The starting design was a 92-residue helical minibinder directed at a phospholipid/glycerol acyltransferase domain-containing protein from Rhodobacterales. All structures and binding effects described here came from calculation, not experiment.

Target sequence: MTSTRQGHPLDGALRSRLHLPETSLFRLGLVRAALHTTDAVSQLFLGQTFFSLRAAEALLDEIGDKTGLALVEDLLSRRGGTKIIPHGLGYVPAQGAVIIASTHPTGLFEFLAHITALQRQRSDIKVVANLEAQDFLGKDNIVPVRISKKNQALSARSTHEAMQNHLKSGGALLIFGSGRVPYRTQDKLVEPAWRNGTSKISKRCDAPIVPAALDAKNSQYYYTLRKFSRYFSMRNDNIGAQIGSLRYAAELLEKLGGTYDVHYAPPKAPGTDSATLKSTAEGLVPGLYLSE

Starting design: MSEEDRRKLIELFRLIMLHQFKKKMPGNKKLAEQFLQFLDFVLVVMGRMSDEDLREFFDDMLDFFGISDEDIEEATKDNPELREFYERYKRR

Modelled complex:
């Protein structure tokens, strides 16, 4: 088993999530030590690891250099097999420009669910995702965001151009509406407002929008971490979501072996507003999201 | 909650967490030092929380670590003031 990544398979993701310099081996080593220590303490007290960094990287080492659909299929075959049940897949056009605009309930698992379901309908799916995702999904399968952390305006223009080029060639895009994993209150998820970018690009490219949702949520440990991080972040939800993302790998591993429903709604006209897209997607999974 | 009750809740949290760590992790000096530094930081943050946030955080952390009433009783056996405070706290 070999990885060509700098050291360990998840080093790039850790550097991205914690804003570590790409050459800082010492700071990355401290972060890794802290995560492994937390896993050891959690295993002792709770009988399970908290971040599950060792297990996630061991699995990625076993998978090797697989990316994209091959990596997704390998992951879903583990722990007795994970079943993804699509509903309404026929609403996704087999040909022509389309945007699938989905809720983002867990952080990583919805990539597995959507890629598995949508490959039955389209062979040209590109996912709008953070740049580090190309190490896992394959460069040709993503439209990266945050290409340059220091030049966000240039990065946004580059992302928008790539989305436009793919749609105008008749391709399919998967976009997560808010770009953020929801927090939880009163035992319901609170999906952040969806960004207007999906509506704008759909209108410019004359691309219909299929609202979509995965019927899943994260563990109590994720929402506890998310709540705790808010106290350190002066209630800035962006920072809380970023800290919560350190548990995404554990959340994915804990879902392997299960059965999950992913839903697609009838297409909306190009230019449909983000609020309508959000409410339609949330309506596909009744009882999961806080009303209003 | 009174300022005195806030201090007692934070002191109770500290006592519980130290007791539980000593029961679970004897002999690992490096991990103990890291835990103590983390705990000190958490206690500072608790001091800045609203009453509602502090109560929610306390309850969530007990649940997260699987800490029972029995564990708290053991942790407070030599501190009757905090034991009496906890009995009032759990009845609210």

The binder lay across two largely hydrophobic patches. At one, its F21, K24 and M25 rested against target L44 and F45, while its L31 and Q34 met target V41 and T37. At the other, binder F41, V42, M49 and F57 covered the helical face formed by target F228, Y231 and F232. Binder F64 reached both patches, through target L46 and Y221. Salt bridges joined binder D53 to target R235, and binder E56 and D60 to target K227. Each mutant was built on the best design so far, called the template, and compared with it.

The first mutant carried F64M and F65A in helix 3, where F64 had lain against target L46 and Y221 and F65 had only grazed L46. It came out far ahead in the prediction and became the template. M64 settled against target Q220, Y221 and T224, with a backbone hydrogen bond to Y221, and binder V45 reached target Y231. Exchanging two rigid rings for a flexible chain and a methyl group probably let the helix seat better, though neither substitution was tested alone.

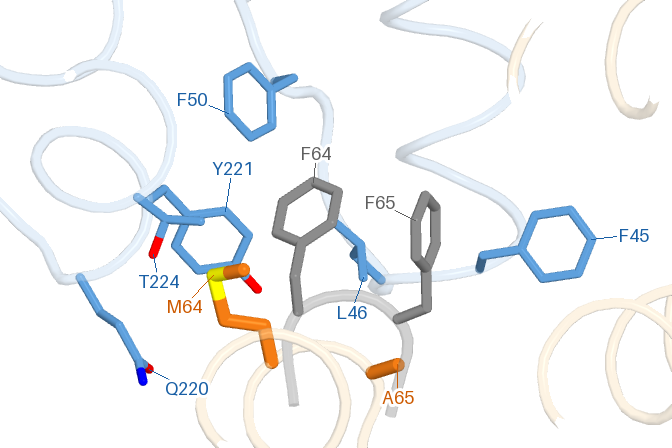
F64M and F65A near target F45, L46, Q220, Y221 and T224, with old side chains gray, new ones orange and target residues blue. These views use one predicted model apiece and draw its polar contacts as dashes; the description keeps to bonds found in a majority of the models.

M64L and A65S changed the same positions, replacing the methionine on target Q220, Y221 and T224 and the alanine that brushed target F45 and L46. This mutant was predicted to bind more weakly. L64 kept the same neighbours but lost the backbone hydrogen bond, and binder K24 and S50 lost hydrogen bonds too. Branched leucine may have fitted less easily than methionine, or polar serine may have been a poor partner for target L46.

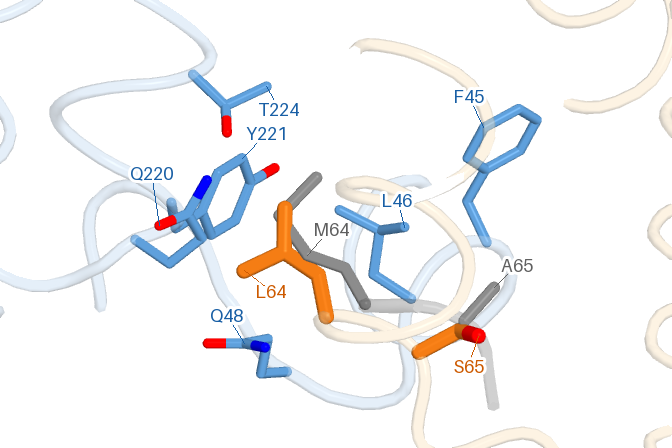
M64L and A65S beside target F45, L46, Q220, Y221 and T224.

F21A and M49L altered the helix 1 ring that lay on target F45 and the loop methionine that spanned target F228 and Y231. The prediction put the pair far behind. A21 made no lasting contact, L49 reached only Y231, and binder R48 and S50 lost hydrogen bonds to that tyrosine. Thinning the hydrophobic cover on both patches at once was the likely cause.

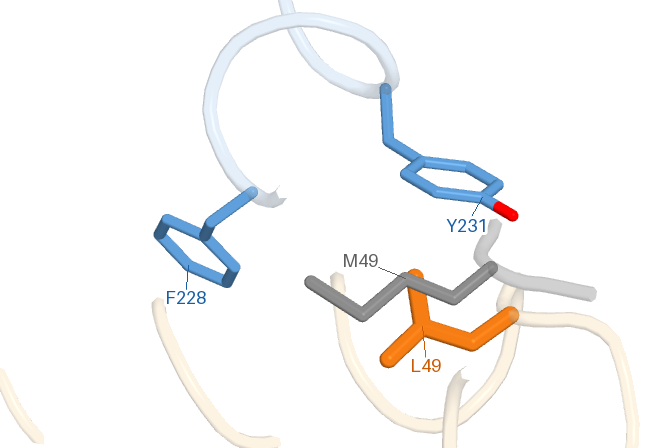
M49L with target F228 and Y231.

M49F and M64F put aromatic rings in place of the methionines on target F228 and Y231 and on target Q220, Y221 and T224, respectively. The mutant was predicted to bind much more weakly. It could not be placed reliably on the target, so its contacts offered no explanation, although rigid rings may have been hard to accommodate where methionine could bend.

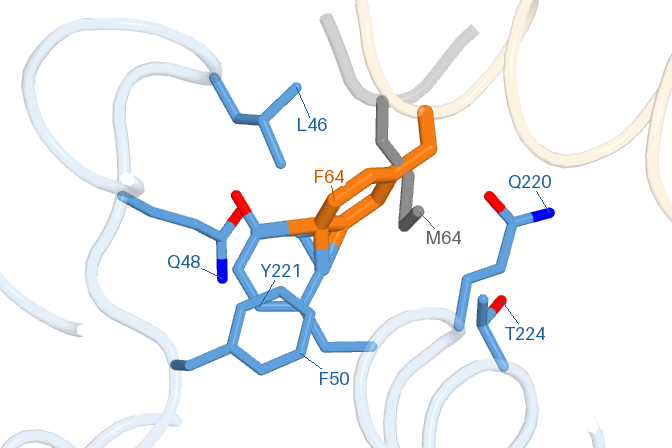
M64F among target L46, Q220, Y221 and T224.

In R48E and F57W, the old arginine had hydrogen-bonded to the backbone of target Y231, and the old phenylalanine had rested on target T224 and F228. This combination came out behind in the prediction. W57 found no additional partners, while E48 made a backbone hydrogen bond to target R235 instead of the bond to Y231. A glutamate side chain cannot donate to a backbone carbonyl as arginine can, and the larger indole may also have disturbed the fit.

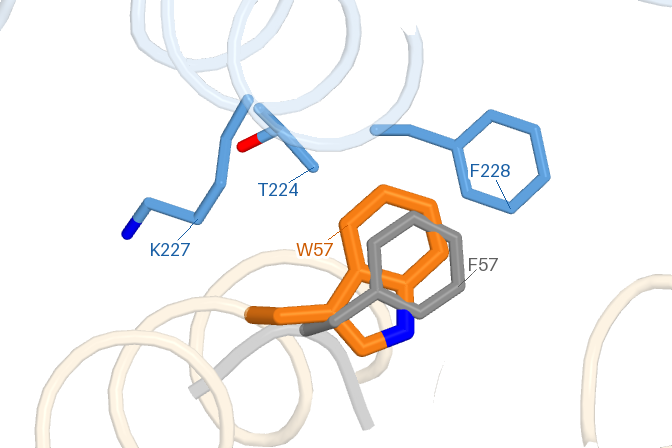
F57W against target T224, K227 and F228.

D60E and A65L lengthened the aspartate that hydrogen-bonded to target Q220 and the alanine at the edge of target F45 and L46. Predicted binding was essentially unchanged, and the template was kept. E60 formed a hydrogen bond with target T224 and a salt bridge with K227, and L65 pressed against target F45 and L46. Binder F41 and V42, however, left target F228, so gains and losses plausibly cancelled.

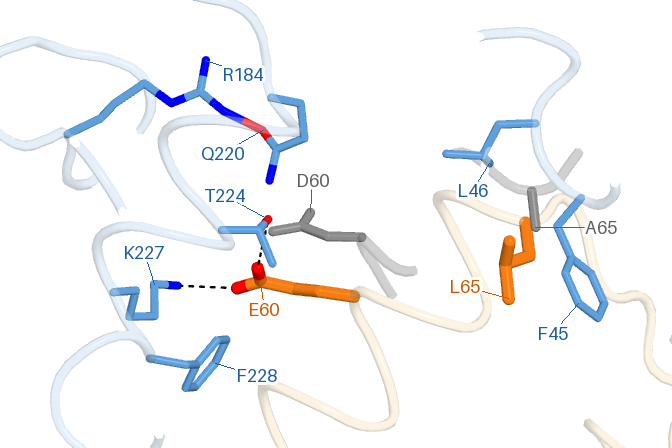
D60E and A65L near target F45, L46, Q220, T224 and K227.

R48Y and M49K replaced the arginine bonded to the backbone of target Y231 and the methionine lying across target F228 and Y231. Much weaker binding was predicted, and no dependable bound arrangement emerged. A charged lysine would probably suit that aromatic surface poorly, but there were no trustworthy contacts to confirm this.

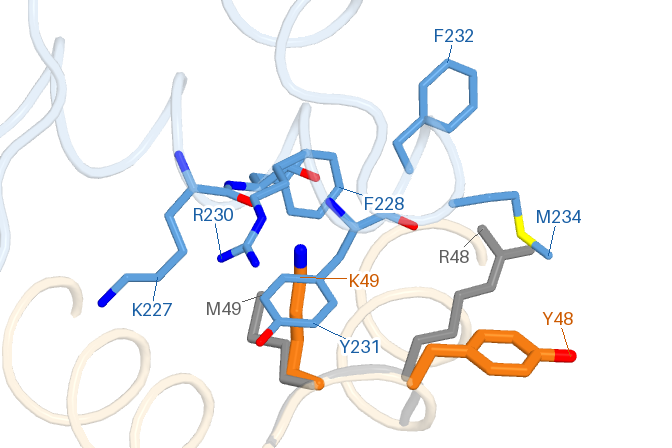
R48Y and M49K, laid onto the template's pose, near target F228, Y231, F232 and M234.

Q20V and Q34L exchanged glutamines in helices 1 and 2 that had touched target F45 and T37, respectively. The mutant was predicted to bind more tightly, and both substitutions were carried forward. Neither new side chain held a steady contact with the target, although binder R48 now lay against target M234 and binder D63 against target Q220. The local contacts did not explain the gain, which may have come indirectly from how the helices settled.

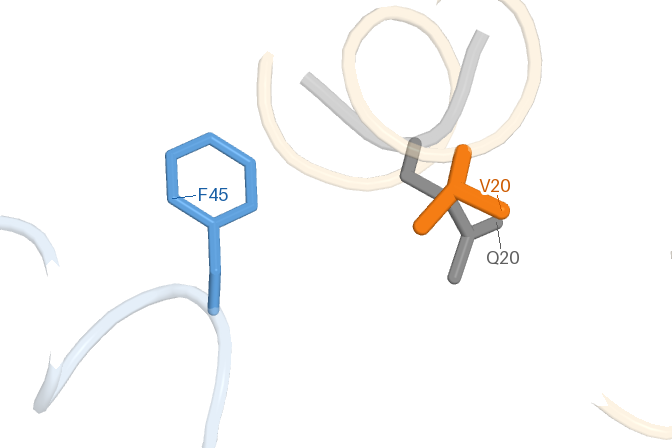
Q20V beside target F45.

D63P and A65L changed helix 3, where D63 had hydrogen-bonded to target Q220 and A65 had skimmed target L46. They fell far behind in the prediction. L65 made fuller contact with L46, but P63 lost hold of the target. Proline was the likelier culprit, since it distorts helices and cannot replace aspartate's side-chain hydrogen bond, whereas A65L had already appeared in a neutral mutant.

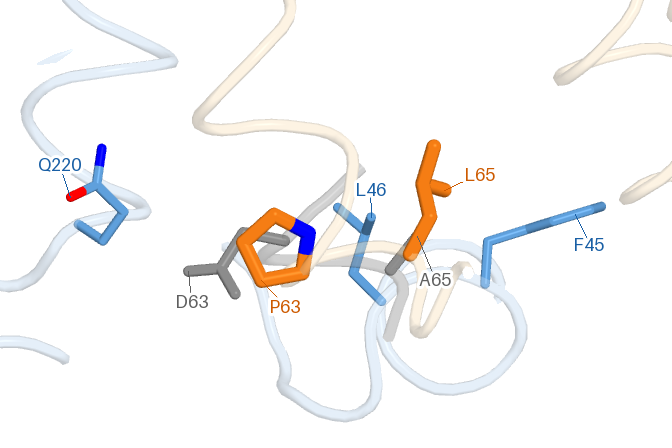
D63P and A65L with target F45, L46 and Q220.

R48Q and D53E came next. R48 had bonded to the backbone of target Y231 and F232 and touched M234 and R235, while D53 had paired with target K227 and R230 and hydrogen-bonded to Y231. The mutant was predicted to bind far more weakly, and its position on the target was uncertain. Even these chemically mild substitutions may have upset a polar network that depended on side-chain length.

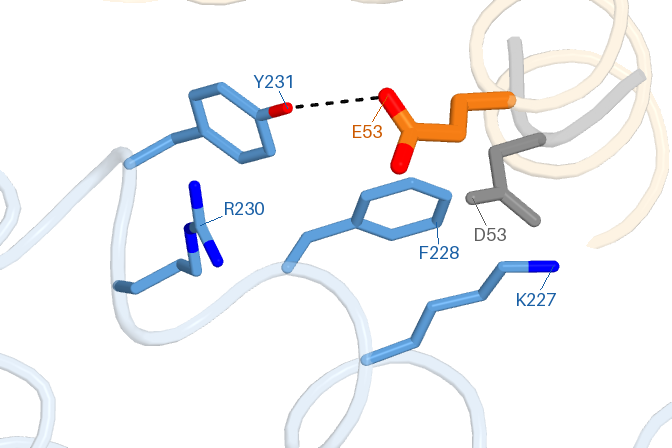
D53E near target K227, F228, R230 and Y231.

V45Y and D53I replaced the valine nestled among target F228, Y231 and F232 and the aspartate engaged with target K227, R230 and Y231. This pair came out far behind in the prediction. The binder shifted, leaving Y45 on target F232 alone and I53 on R230, while binder F41 and V42 lost their aromatic partners. Tyrosine was probably too large for the valine's niche, and isoleucine could not form the salt bridges.

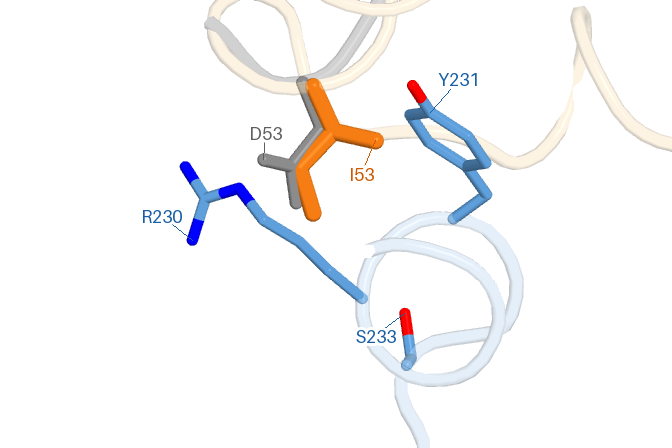
D53I near target R230, Y231 and S233, with the old binder laid onto the new pose.

V20N and S50P changed a valine with no stable target contact and a loop serine whose backbone hydrogen-bonded to target Y231. The mutant came out ahead in the prediction and took over as the template. P50 lay against Y231, N20 just grazed target F45, and binder K24 gained a hydrogen bond to the backbone of target L44. Proline may have stiffened the loop while offering its ring to the tyrosine, though its effect could not be separated from that of N20.

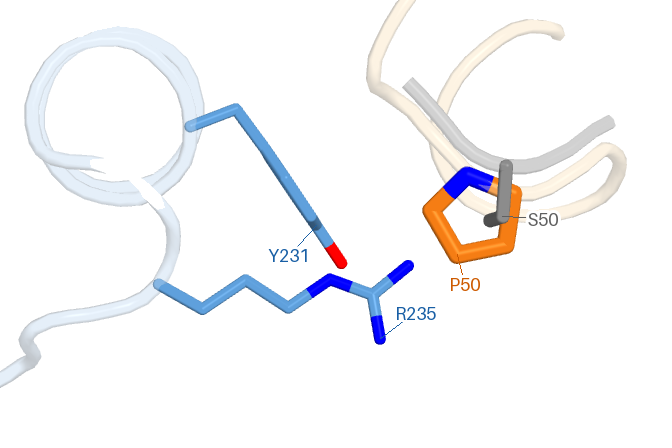
S50P with target Y231 and R235.

F21T and D63A shortened the phenylalanine on target F45 and the aspartate bonded to target Q220. Binding was predicted to weaken. Both new residues only brushed the old partners, and binder K24 lost its bond to target L44. As in the earlier mutants at these positions, the replacements seemed to lack the reach or chemistry of the originals.

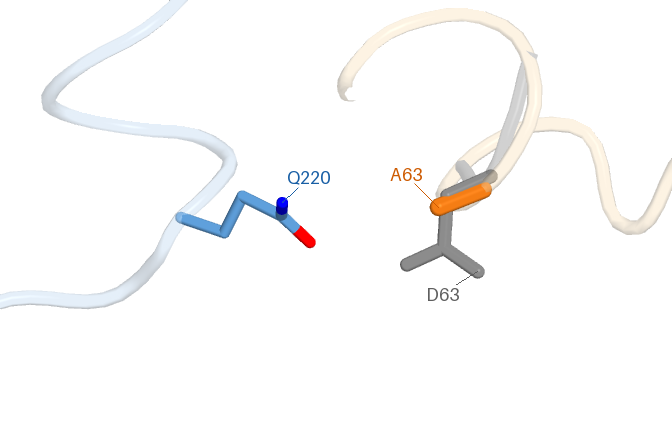
D63A beside target Q220.

F41Y and R48F altered helix 2, where F41 had lain on target F228 and F232, and R48 had bonded to the backbone of target Y231 and F232 and touched M234. The prediction placed this mutant behind the template. Y41 kept no steady contact, and F48 scarcely reached target Y231 and R235. The added hydroxyl may have been unwelcome in a nonpolar site, and phenylalanine could supply none of arginine's hydrogen bonds.

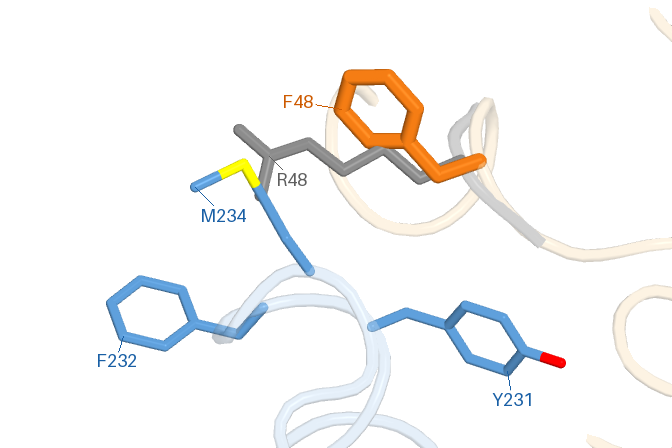
R48F near target Y231, F232 and M234.

The best design overall was therefore the template produced by V20N and S50P. It differed from the start by Q20N, Q34L, S50P, F64M and F65A, and was predicted to bind far more tightly, with a confidently modelled interface.

Final design: MSEEDRRKLIELFRLIMLHNFKKKMPGNKKLAELFLQFLDFVLVVMGRMPDEDLREFFDDMLDMAGISDEDIEEATKDNPELREFYERYKRR

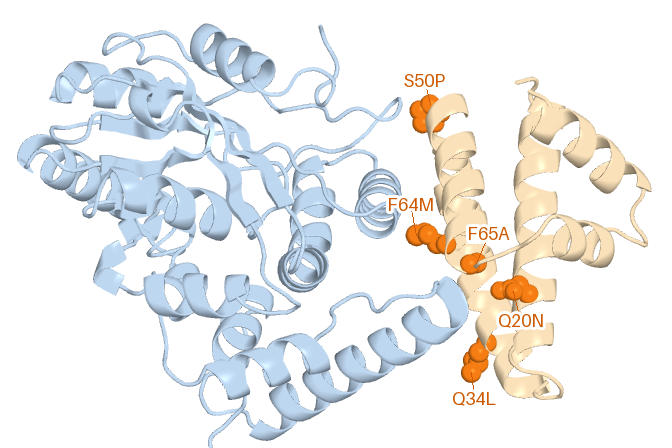
The whole final complex, with the target pale blue, the binder pale orange and side chains that differ from the start as orange spheres.

The predictions favored a binder that covered both hydrophobic patches with closely fitted side chains, although paired substitutions left each individual preference an inference. Target F45 was best served by an aromatic ring at binder position 21. The face formed by target F228, Y231 and F232 suited phenylalanines at binder positions 41 and 57, compact valines at 42 and 45, a flexible methionine at 49 and a loop proline at 50. Methionine at 64, with alanine beside it, fitted target Q220, Y221 and T224. Around this core, the favored polar links ran from binder R48 to the target backbone, from binder D53 and E56 to target K227, and from binder D60 and D63 to target Q220. The predictions disfavored mutants that shrank binder F21, enlarged V45, added a hydroxyl at 41, replaced R48, D53, M49 or M64, or put proline at position 63 within helix 3.